Binder design against a Lactobacillus PTS sugar transporter subunit IIA

The target was subunit IIA of a PTS sugar transporter from an unclassified Lactobacillus, possibly a single domain of that protein. The starting binder was a 71-residue minibinder.

Target sequence: MRMLLMSHGQMAQAALGSAELIMGKLDNVKAIGLNPDQGPEDLQKEAEEFLDQGTDKETVVAVDVLGGTPSNVVIRLFAKYPDIQVISGVNLPLIIEFANQSMMGQGLNKPQLIAMAKDGIVDVNAKLK

Starting binder sequence: SEAELQLAKKELREVIQFAKLTAEGNLKLIQAAVDAGDFKTAARLKAEHEDFVRLAKALIEKMTKKVKSLQ

Backbone model:
């Protein structure tokens, strides 16, 4: 299984870099950022270069937010790669859970991936009570 | 086959739902830019949204024809 992260700016690359500090190199995860001088076609080209290399059976595409250029590009990817699994929202817990699932070798559990990402944002003050 | 038809229907429903969610997200980002007085950003976001809608409609139309051809 493999993951493609797409964001406005360098958020995706930074999140992957943080995950790799914790987990080691993640060769099955690609991060693509939209730079100020780029448009949808640039992001699409980079995404397709990754998606065309696949030896993995299942692919997750995670965009930073619903709407905006990364999300808009996903419609172009669906046209060519109809089996991609799409998530909106990227954080460090999302990437760590993806890496854990990949190392376990039992295939993609998208509901658990989303649950772990959400559960990674907690009200710590409420937890102390 | 029945399996092909069910897969095509599932893929069509997923694309329709994704298009709806992305369009709603685009409209929120456009409104936020307008509220901030950033009309250059609002105009750029609107143009990208309109292109997205055109592409989404074209894909949905193609997928709908495929579903009908399998029925």
């Amino acid at each position: 299984m493999r993951m493609l992260l797409m964001s406005h700016g360098q958020m995706a690359q930074a999140a992957l870099g943080s995950a790799e500090l914790i987990m080691g190199k993640l060769d099955n995860v690609k991060a693509i950022g939209l730079n100020p001088d780029q448009g949808p076609e640039d992001l699409q080209k980079e995404a397709e270069e990754f998606l065309d290399q696949g030896t993995d059976k299942e692919t997750v595409v995670a965009v930073d937010v619903l709407g905006g250029t990364p999300s808009n590009v996903v419609i172009r990817l669906f046209a060519k790669y109809p089996d991609i699994q799409v998530i909106s929202g990227v954080n460090l817990p999302l990437i760590i859970e993806f890496a854990n699932q990949s190392m376990m070798g039992q295939g993609l559990n998208k509901p658990q991936l989303i649950a772990m990402a959400k559960d990674g944002i907690v009200d710590v003050n409420a937890k102390l009570k | 086959s029945e399996a092909e038809l069910q897969l095509a229907k599932k893929e069509l429903r997923e694309v329709i739902q994704f298009a709806k969610l992305t369009a709603e997200g685009n409209l929120k980002l456009i409104q936020a830019a307008v509220d901030a007085g950033d009309f250059k950003t609002a105009a750029r976001l609107k143009a990208e949204h309109e292109d997205f809608v055109r592409l989404a409609k074209a894909l949905i139309e193609k997928m709908t024809k495929k579903v009908k051809s399998l029925q």

The site ran from a target loop (Leu66, Gly67, Gly68) along a helix bearing Thr69, Ser71, Asn72, Val74, Ile75, Arg76, Phe78 and Ala79, to Pro82, Asp83 and Gln85. The binder met it with two helices, the first carrying positions 10 to 29 and the second positions 48 to 59. All structures were predicted, and each effect came from comparing computed interface scores rather than from measurement.

Round 1 put tyrosine in place of the binder's Phe52, which lay against target Asn72 and Ile75, and glutamate in place of Leu59, which touched target Ile75, Phe78 and Ala79. The design ranked far lower than the start. Tyr52 kept the same partners, but Glu59 retained only Ala79. A charge probably suited this nonpolar patch poorly, though neither mutation was tested alone.

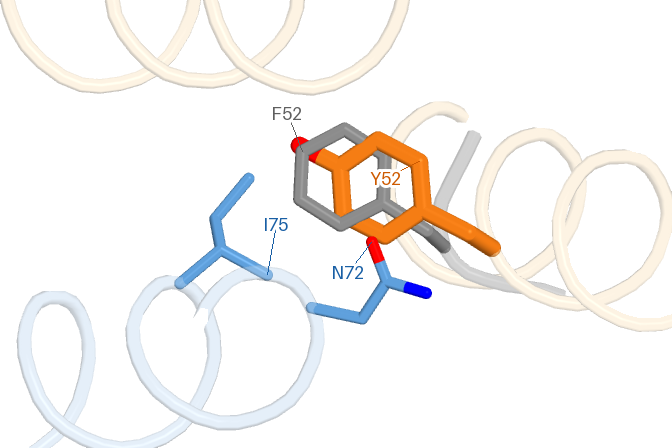
Tyrosine in place of Phe52 near target Asn72 and Ile75, with the old side chain gray, the new one orange and target residues blue. These views use one predicted model apiece and draw its polar contacts as dashes; the discussion ignores those that don't recur across predictions.

Round 2 tried arginine in place of the binder's Glu11, which only grazed target Pro82. Predicted affinity rose, and this became the best design so far. Arg11 rested on Pro82 and formed a salt bridge with target Asp83, so the gain likely came from facing an acidic residue with an opposite charge.

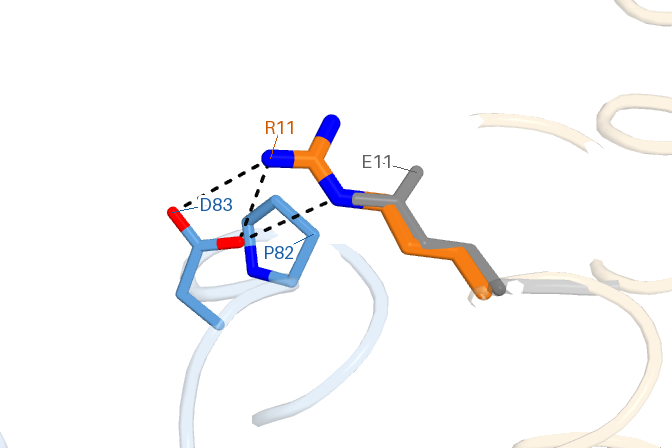
Arginine in place of Glu11, with target Pro82 and Asp83.

Round 3 combined valine in place of Phe18, glutamine in place of Thr22 and arginine in place of Gly25. On the target, Phe18 had contacted Val74, Ile75, Phe78 and Val86, Thr22 had hydrogen-bonded to Ser71 and touched Asn72, and Gly25 had skimmed Leu66 and Gly67. The result was far inferior by the score. The binder could not be placed reliably, leaving no contacts to interpret.

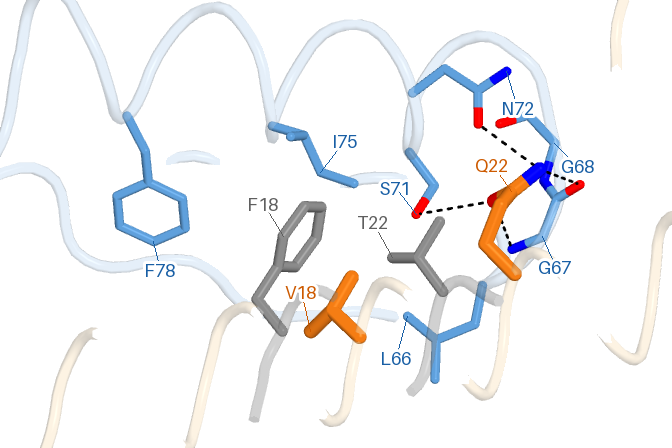
Glutamine in place of Thr22 and valine in place of Phe18, with target Ser71, Asn72, Ile75 and Phe78.

Round 4 tested valine in place of Phe18 alone, at that same nonpolar patch. The modelled interface deteriorated sharply. Val18 reached target Ile75 and Phe78 but not Val74 or Val86, and the binder's Ala56 and Leu59 came off Ile75. Valine was probably too small to fill the space.

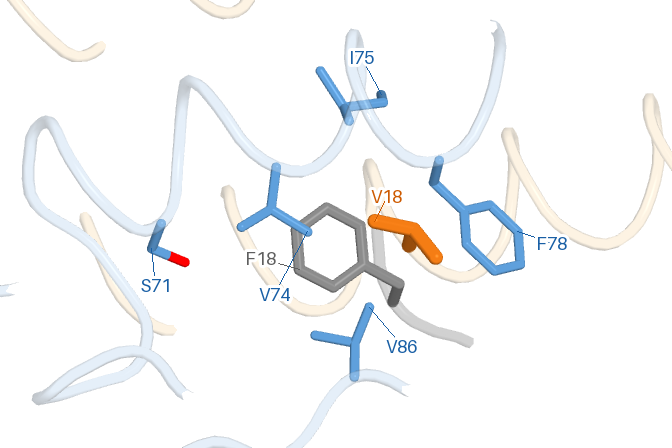
Valine in place of Phe18, with target Val74, Ile75, Phe78 and Val86.

In round 5, phenylalanine went in place of Leu21, which touched target Leu66, and tyrosine in place of Leu59, beside target Ile75, Phe78 and Ala79. The pair was expected to hurt badly. Phe21 stayed on Leu66, while Tyr59 hydrogen-bonded to the Phe78 backbone but left Ile75. The binder's Val15 also lost Phe78, suggesting that added bulk disturbed the packing.

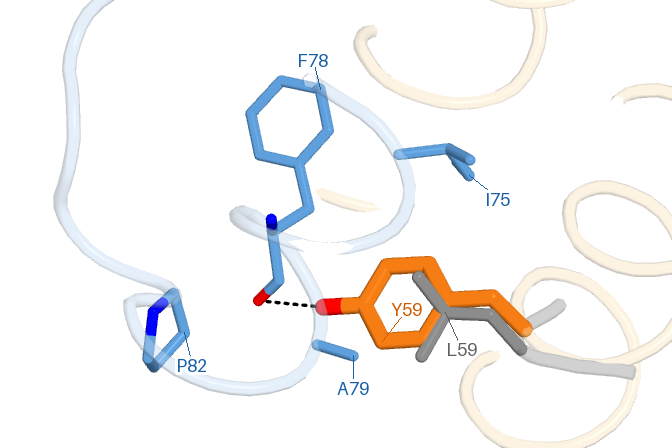
Tyrosine in place of Leu59, with target Ile75, Phe78 and Ala79.

Round 6 used valine in place of Leu21, next to target Leu66, and asparagine in place of Glu48, which hydrogen-bonded to target Thr69. Predicted affinity fell steeply. Both contacts survived, but the binder's Phe18 lost Phe78 and Thr22 lost its bond to Ser71. The shorter side chains may have shifted the binder.

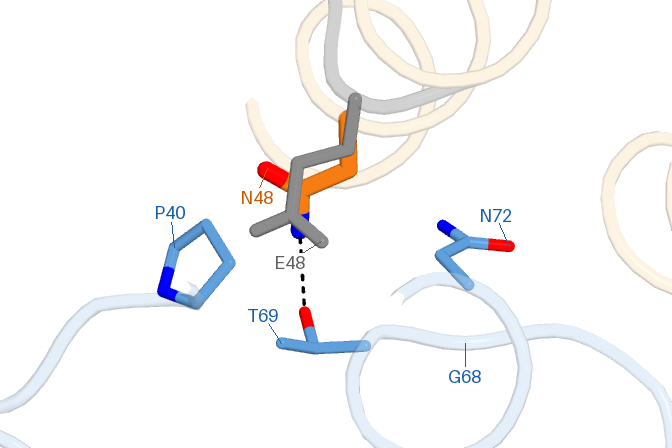
Asparagine in place of Glu48, with target Thr69 and Asn72.

Round 7 paired valine in place of Leu21, again by target Leu66, with leucine in place of Thr22, the partner of target Ser71 and Asn72. It ranked much lower. Val21 kept Leu66, but Leu22 lay against Ile75 instead, and the Arg11 salt bridge disappeared. Leucine's inability to hydrogen-bond with Ser71 plausibly contributed.

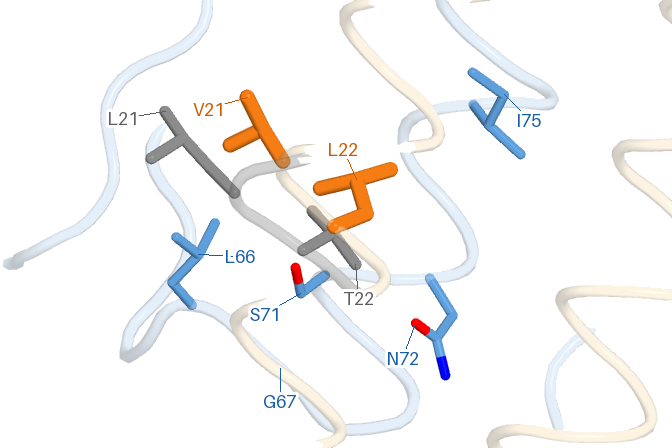
Leucine in place of Thr22 and valine in place of Leu21, with target Leu66, Ser71, Asn72 and Ile75.

Round 8 introduced phenylalanine in place of Thr22, threonine in place of Asn26 and histidine in place of Leu29. Thr22 had bonded to target Ser71, Asn26 to target Asn72 and the Gly68 backbone, and Leu29 had covered target Gly67. By the score, the design was greatly inferior. Phe22 lay against Val63, Leu66 and Ser71, Thr26 kept the Gly68 bond, and His29 bonded to the Leu66 backbone. These apparently could not make up for the lost bonds to Ser71 and Asn72.

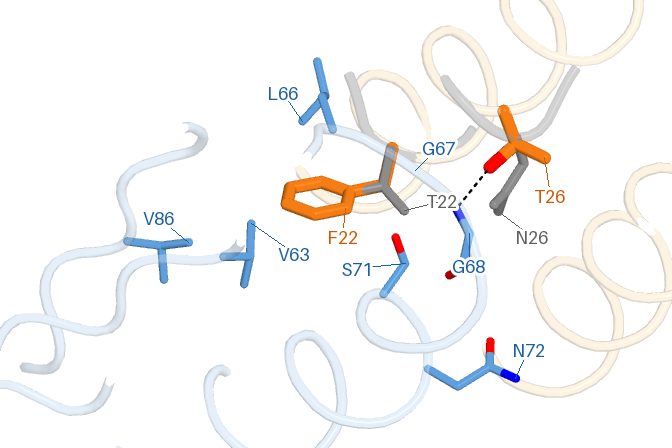
Phenylalanine in place of Thr22 and threonine in place of Asn26, with target Leu66, Gly68, Ser71 and Asn72.

Round 9 placed leucine in place of Phe18 at the target's nonpolar patch, isoleucine in place of Leu29 over target Gly67, and proline in place of Ala56 against target Ile75. The modelled interface deteriorated greatly. Ile29 kept Gly67 and Pro56 added Asn72, but Leu18 missed Val74 and Val86. Both the smaller side chain and a helix-distorting proline were plausible causes.

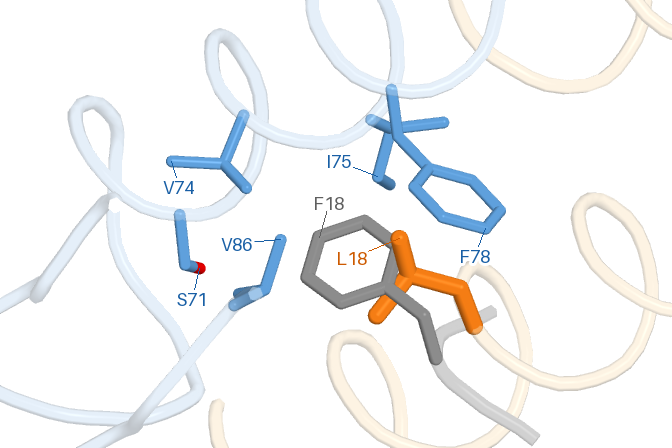
Leucine in place of Phe18, with target Val74, Ile75, Phe78 and Val86.

Round 10 brought asparagine in place of Thr22, beside target Ser71 and Asn72, and glutamate in place of Asp51, which by then had no stable target contact. The design ranked higher, and both mutations were carried forward with Arg11. Asn22 hydrogen-bonded to Ser71, Asn72 and the Gly67 backbone, while Glu51 merely brushed Arg76. An amide able to both donate and accept bonds seemed the likelier cause, though it was not isolated.

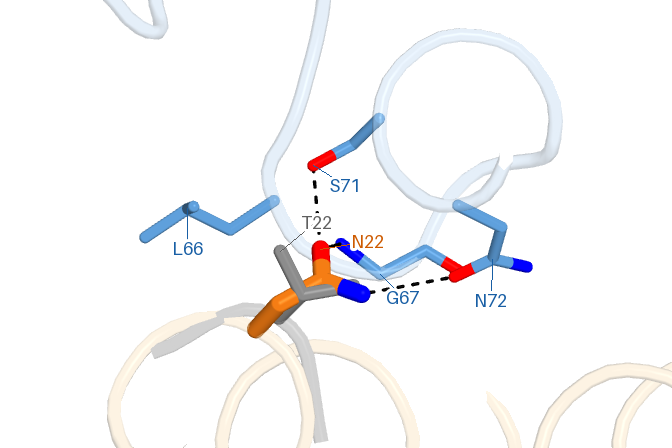
Asparagine in place of Thr22, with target Gly67, Ser71 and Asn72.

Round 11 tried phenylalanine in place of Leu21, on target Leu66, and arginine in place of Glu48, now bonded to target Thr69 and Asn72. Predicted affinity fell far below that of the best design so far. Phe21 hardly reached Leu66, and Arg48 kept only Thr69, perhaps because arginine cannot accept hydrogen bonds as glutamate does.

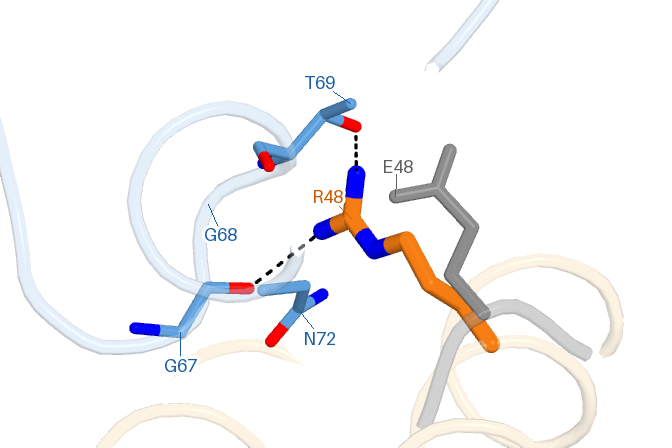
Arginine in place of Glu48, with target Thr69 and Asn72.

Round 12 combined tryptophan in place of Leu21, on target Leu66, with tyrosine in place of Leu55, on target Ile75 and Arg76. The ranking was about the same, and neither was kept. Both rings retained the old partners, suggesting that these positions had room for bulk.

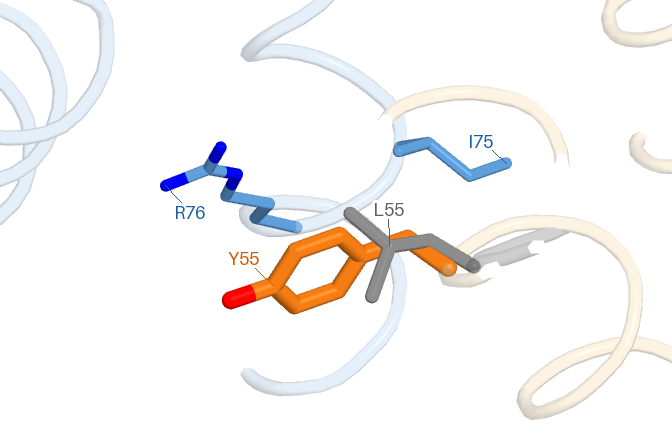
Tyrosine in place of Leu55, with target Ile75 and Arg76.

Round 13 tested alanine in place of Gly25, which lightly touched target Leu66 and Gly67. Predicted affinity was essentially unchanged, so glycine stayed. The new methyl group rested on Leu66, apparently too small an addition to matter.

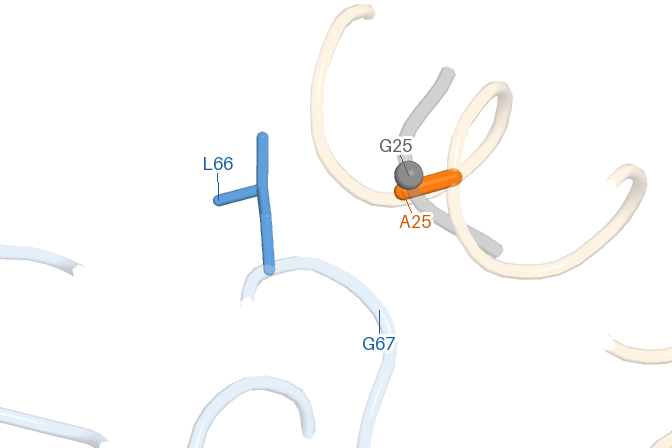
Alanine in place of Gly25, with target Leu66 and Gly67.

Round 14 put glutamine in place of Leu55, against target Ile75 and Arg76. The design came out roughly level and was not adopted. Gln55 kept both contacts and hydrogen-bonded to Arg76, which may have just offset the loss of nonpolar surface.

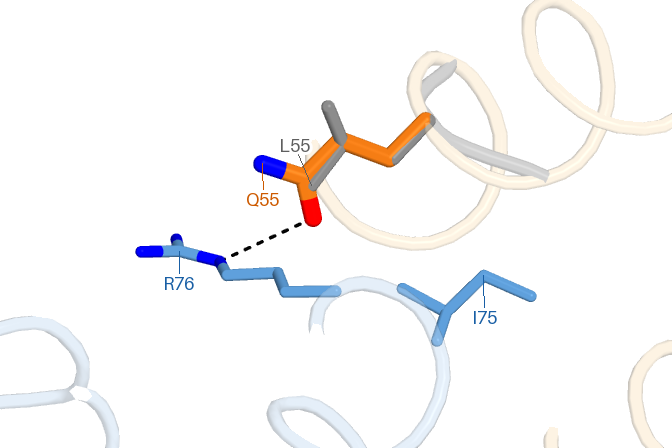
Glutamine in place of Leu55, with target Ile75 and Arg76.

Round 15 tried lysine in place of Leu55, beside the same two residues. This mutation was expected to hurt. Lys55 lost Ile75 and brought a positive charge close to target Arg76, probably causing repulsion.

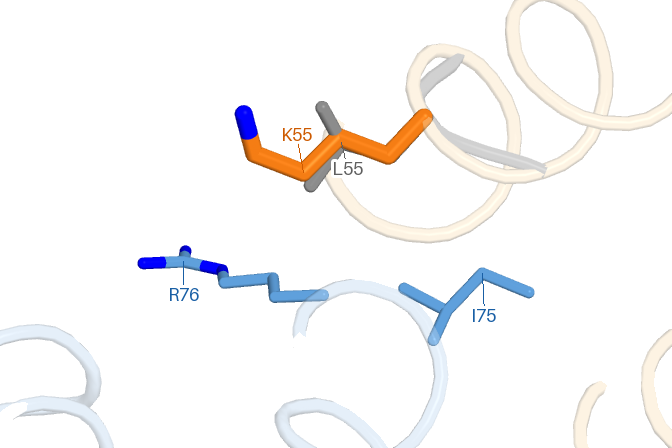
Lysine in place of Leu55, with target Ile75 and Arg76.

Round 16 used phenylalanine in place of Leu21, leucine in place of Asn26 and tryptophan in place of Ala56. The old residues had touched target Leu66, Gly67 and Ile75 respectively, with Asn26 also bonded to Asn72. The design ranked far lower, and no dependable binding arrangement emerged. Lost hydrogen bonding or crowding at Ile75 could have been responsible.

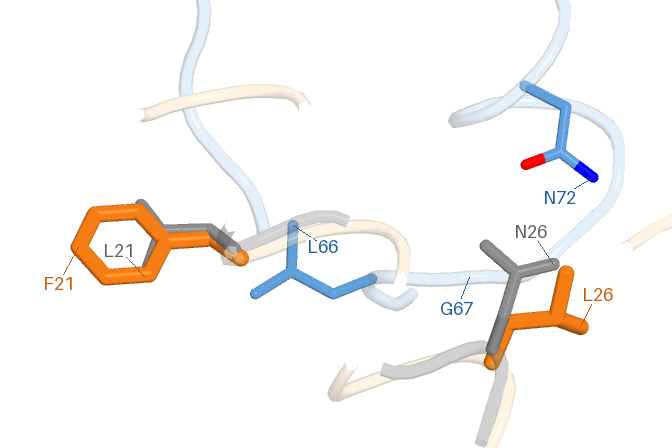
Leucine in place of Asn26 and phenylalanine in place of Leu21, with target Leu66, Gly67 and Asn72.

Round 17 tested leucine in place of Phe18 alone, where the ring now contacted target Val74, Ile75 and Phe78. Predicted affinity dropped sharply. Leu18 lost Val74, and the binder's Asn22 lost its bond to Gly67. Like valine, leucine seemed to lack the ring's reach.

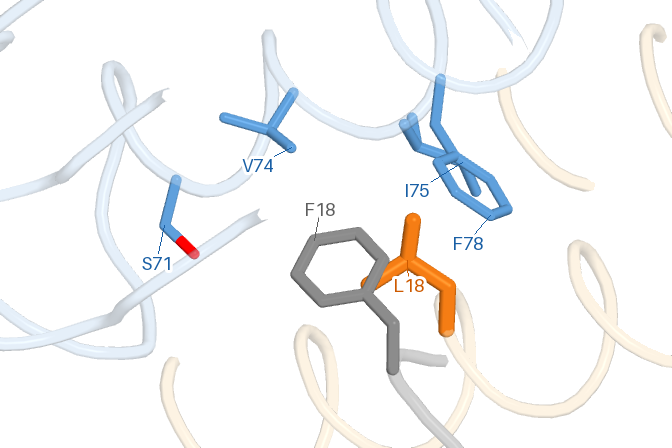
Leucine in place of Phe18, with target Val74, Ile75 and Phe78.

Round 18 combined aspartate in place of Glu14, which had no lasting target contact, alanine in place of Gly25, near target Leu66 and Gly67, and glutamate in place of Leu55, on target Ile75 and Arg76. The modelled interface improved, and all three were kept. Asp14 stayed clear of the target, Ala25 touched Leu66, and Glu55 held both partners while forming a salt bridge with Arg76. Since Ala25 alone had been neutral and lysine at 55 unfavorable, charge pairing was the likeliest explanation, though Glu55 was never tested alone.

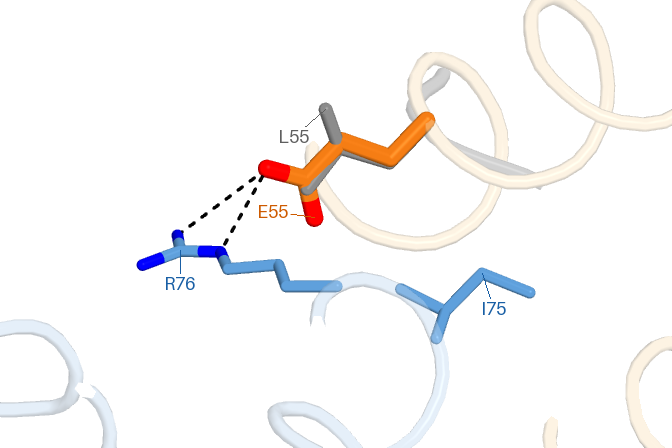
Glutamate in place of Leu55, with target Ile75 and Arg76.

Round 19 introduced histidine in place of Lys10, lysine in place of Arg11 and asparagine in place of Glu48. On the target, Lys10 had grazed Gln85, Arg11 had engaged Pro82 and Asp83, and Glu48 had bonded to Thr69 and Asn72. This design was far inferior by the score. His10 made no stable contact, Lys11 kept the salt bridge but lost Pro82, and Asn48 scarcely reached its partners. Shorter reach at 11 and 48 may have contributed.

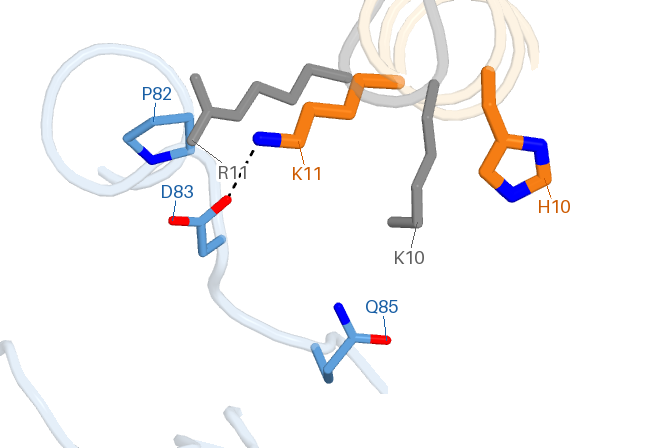
Lysine in place of Arg11 and histidine in place of Lys10, with target Pro82, Asp83 and Gln85.

The best design overall came from round 18 and carried Arg11, Asp14, Asn22, Ala25, Glu51 and Glu55. It ranked far higher than the start, with a confidently predicted interface.

Final binder sequence: SEAELQLAKKRLRDVIQFAKLNAEANLKLIQAAVDAGDFKTAARLKAEHEEFVREAKALIEKMTKKVKSLQ

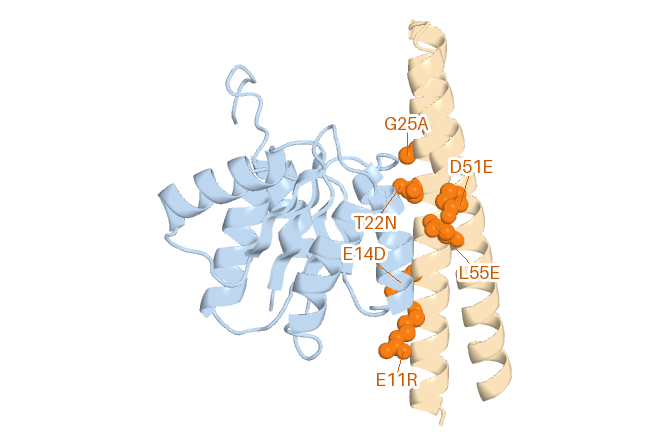
The final complex, with the target pale blue, the binder pale orange and side chains that differ from the start as orange spheres.

For this target, the predictions favored a nonpolar core on Val74, Ile75, Phe78 and Ala79, built around the binder's Phe18 and supported by Val15, Phe52, Ala56 and Leu59. Beside it they favored hydrogen-bonding side chains, with binder Asn22, Asn26 and Glu48 serving target Gly67, Thr69, Ser71 and Asn72. At the edges they favored complementary charges: binder Arg11 opposite target Asp83, and binder Glu55 opposite target Arg76. The clearest things to avoid were a smaller aliphatic residue at binder position 18 and a positive charge at 55. Designs with nonpolar residues at 22 or 26, or with replacements for Glu48 or Leu59, also ranked far lower, although those mutations were only tested alongside others.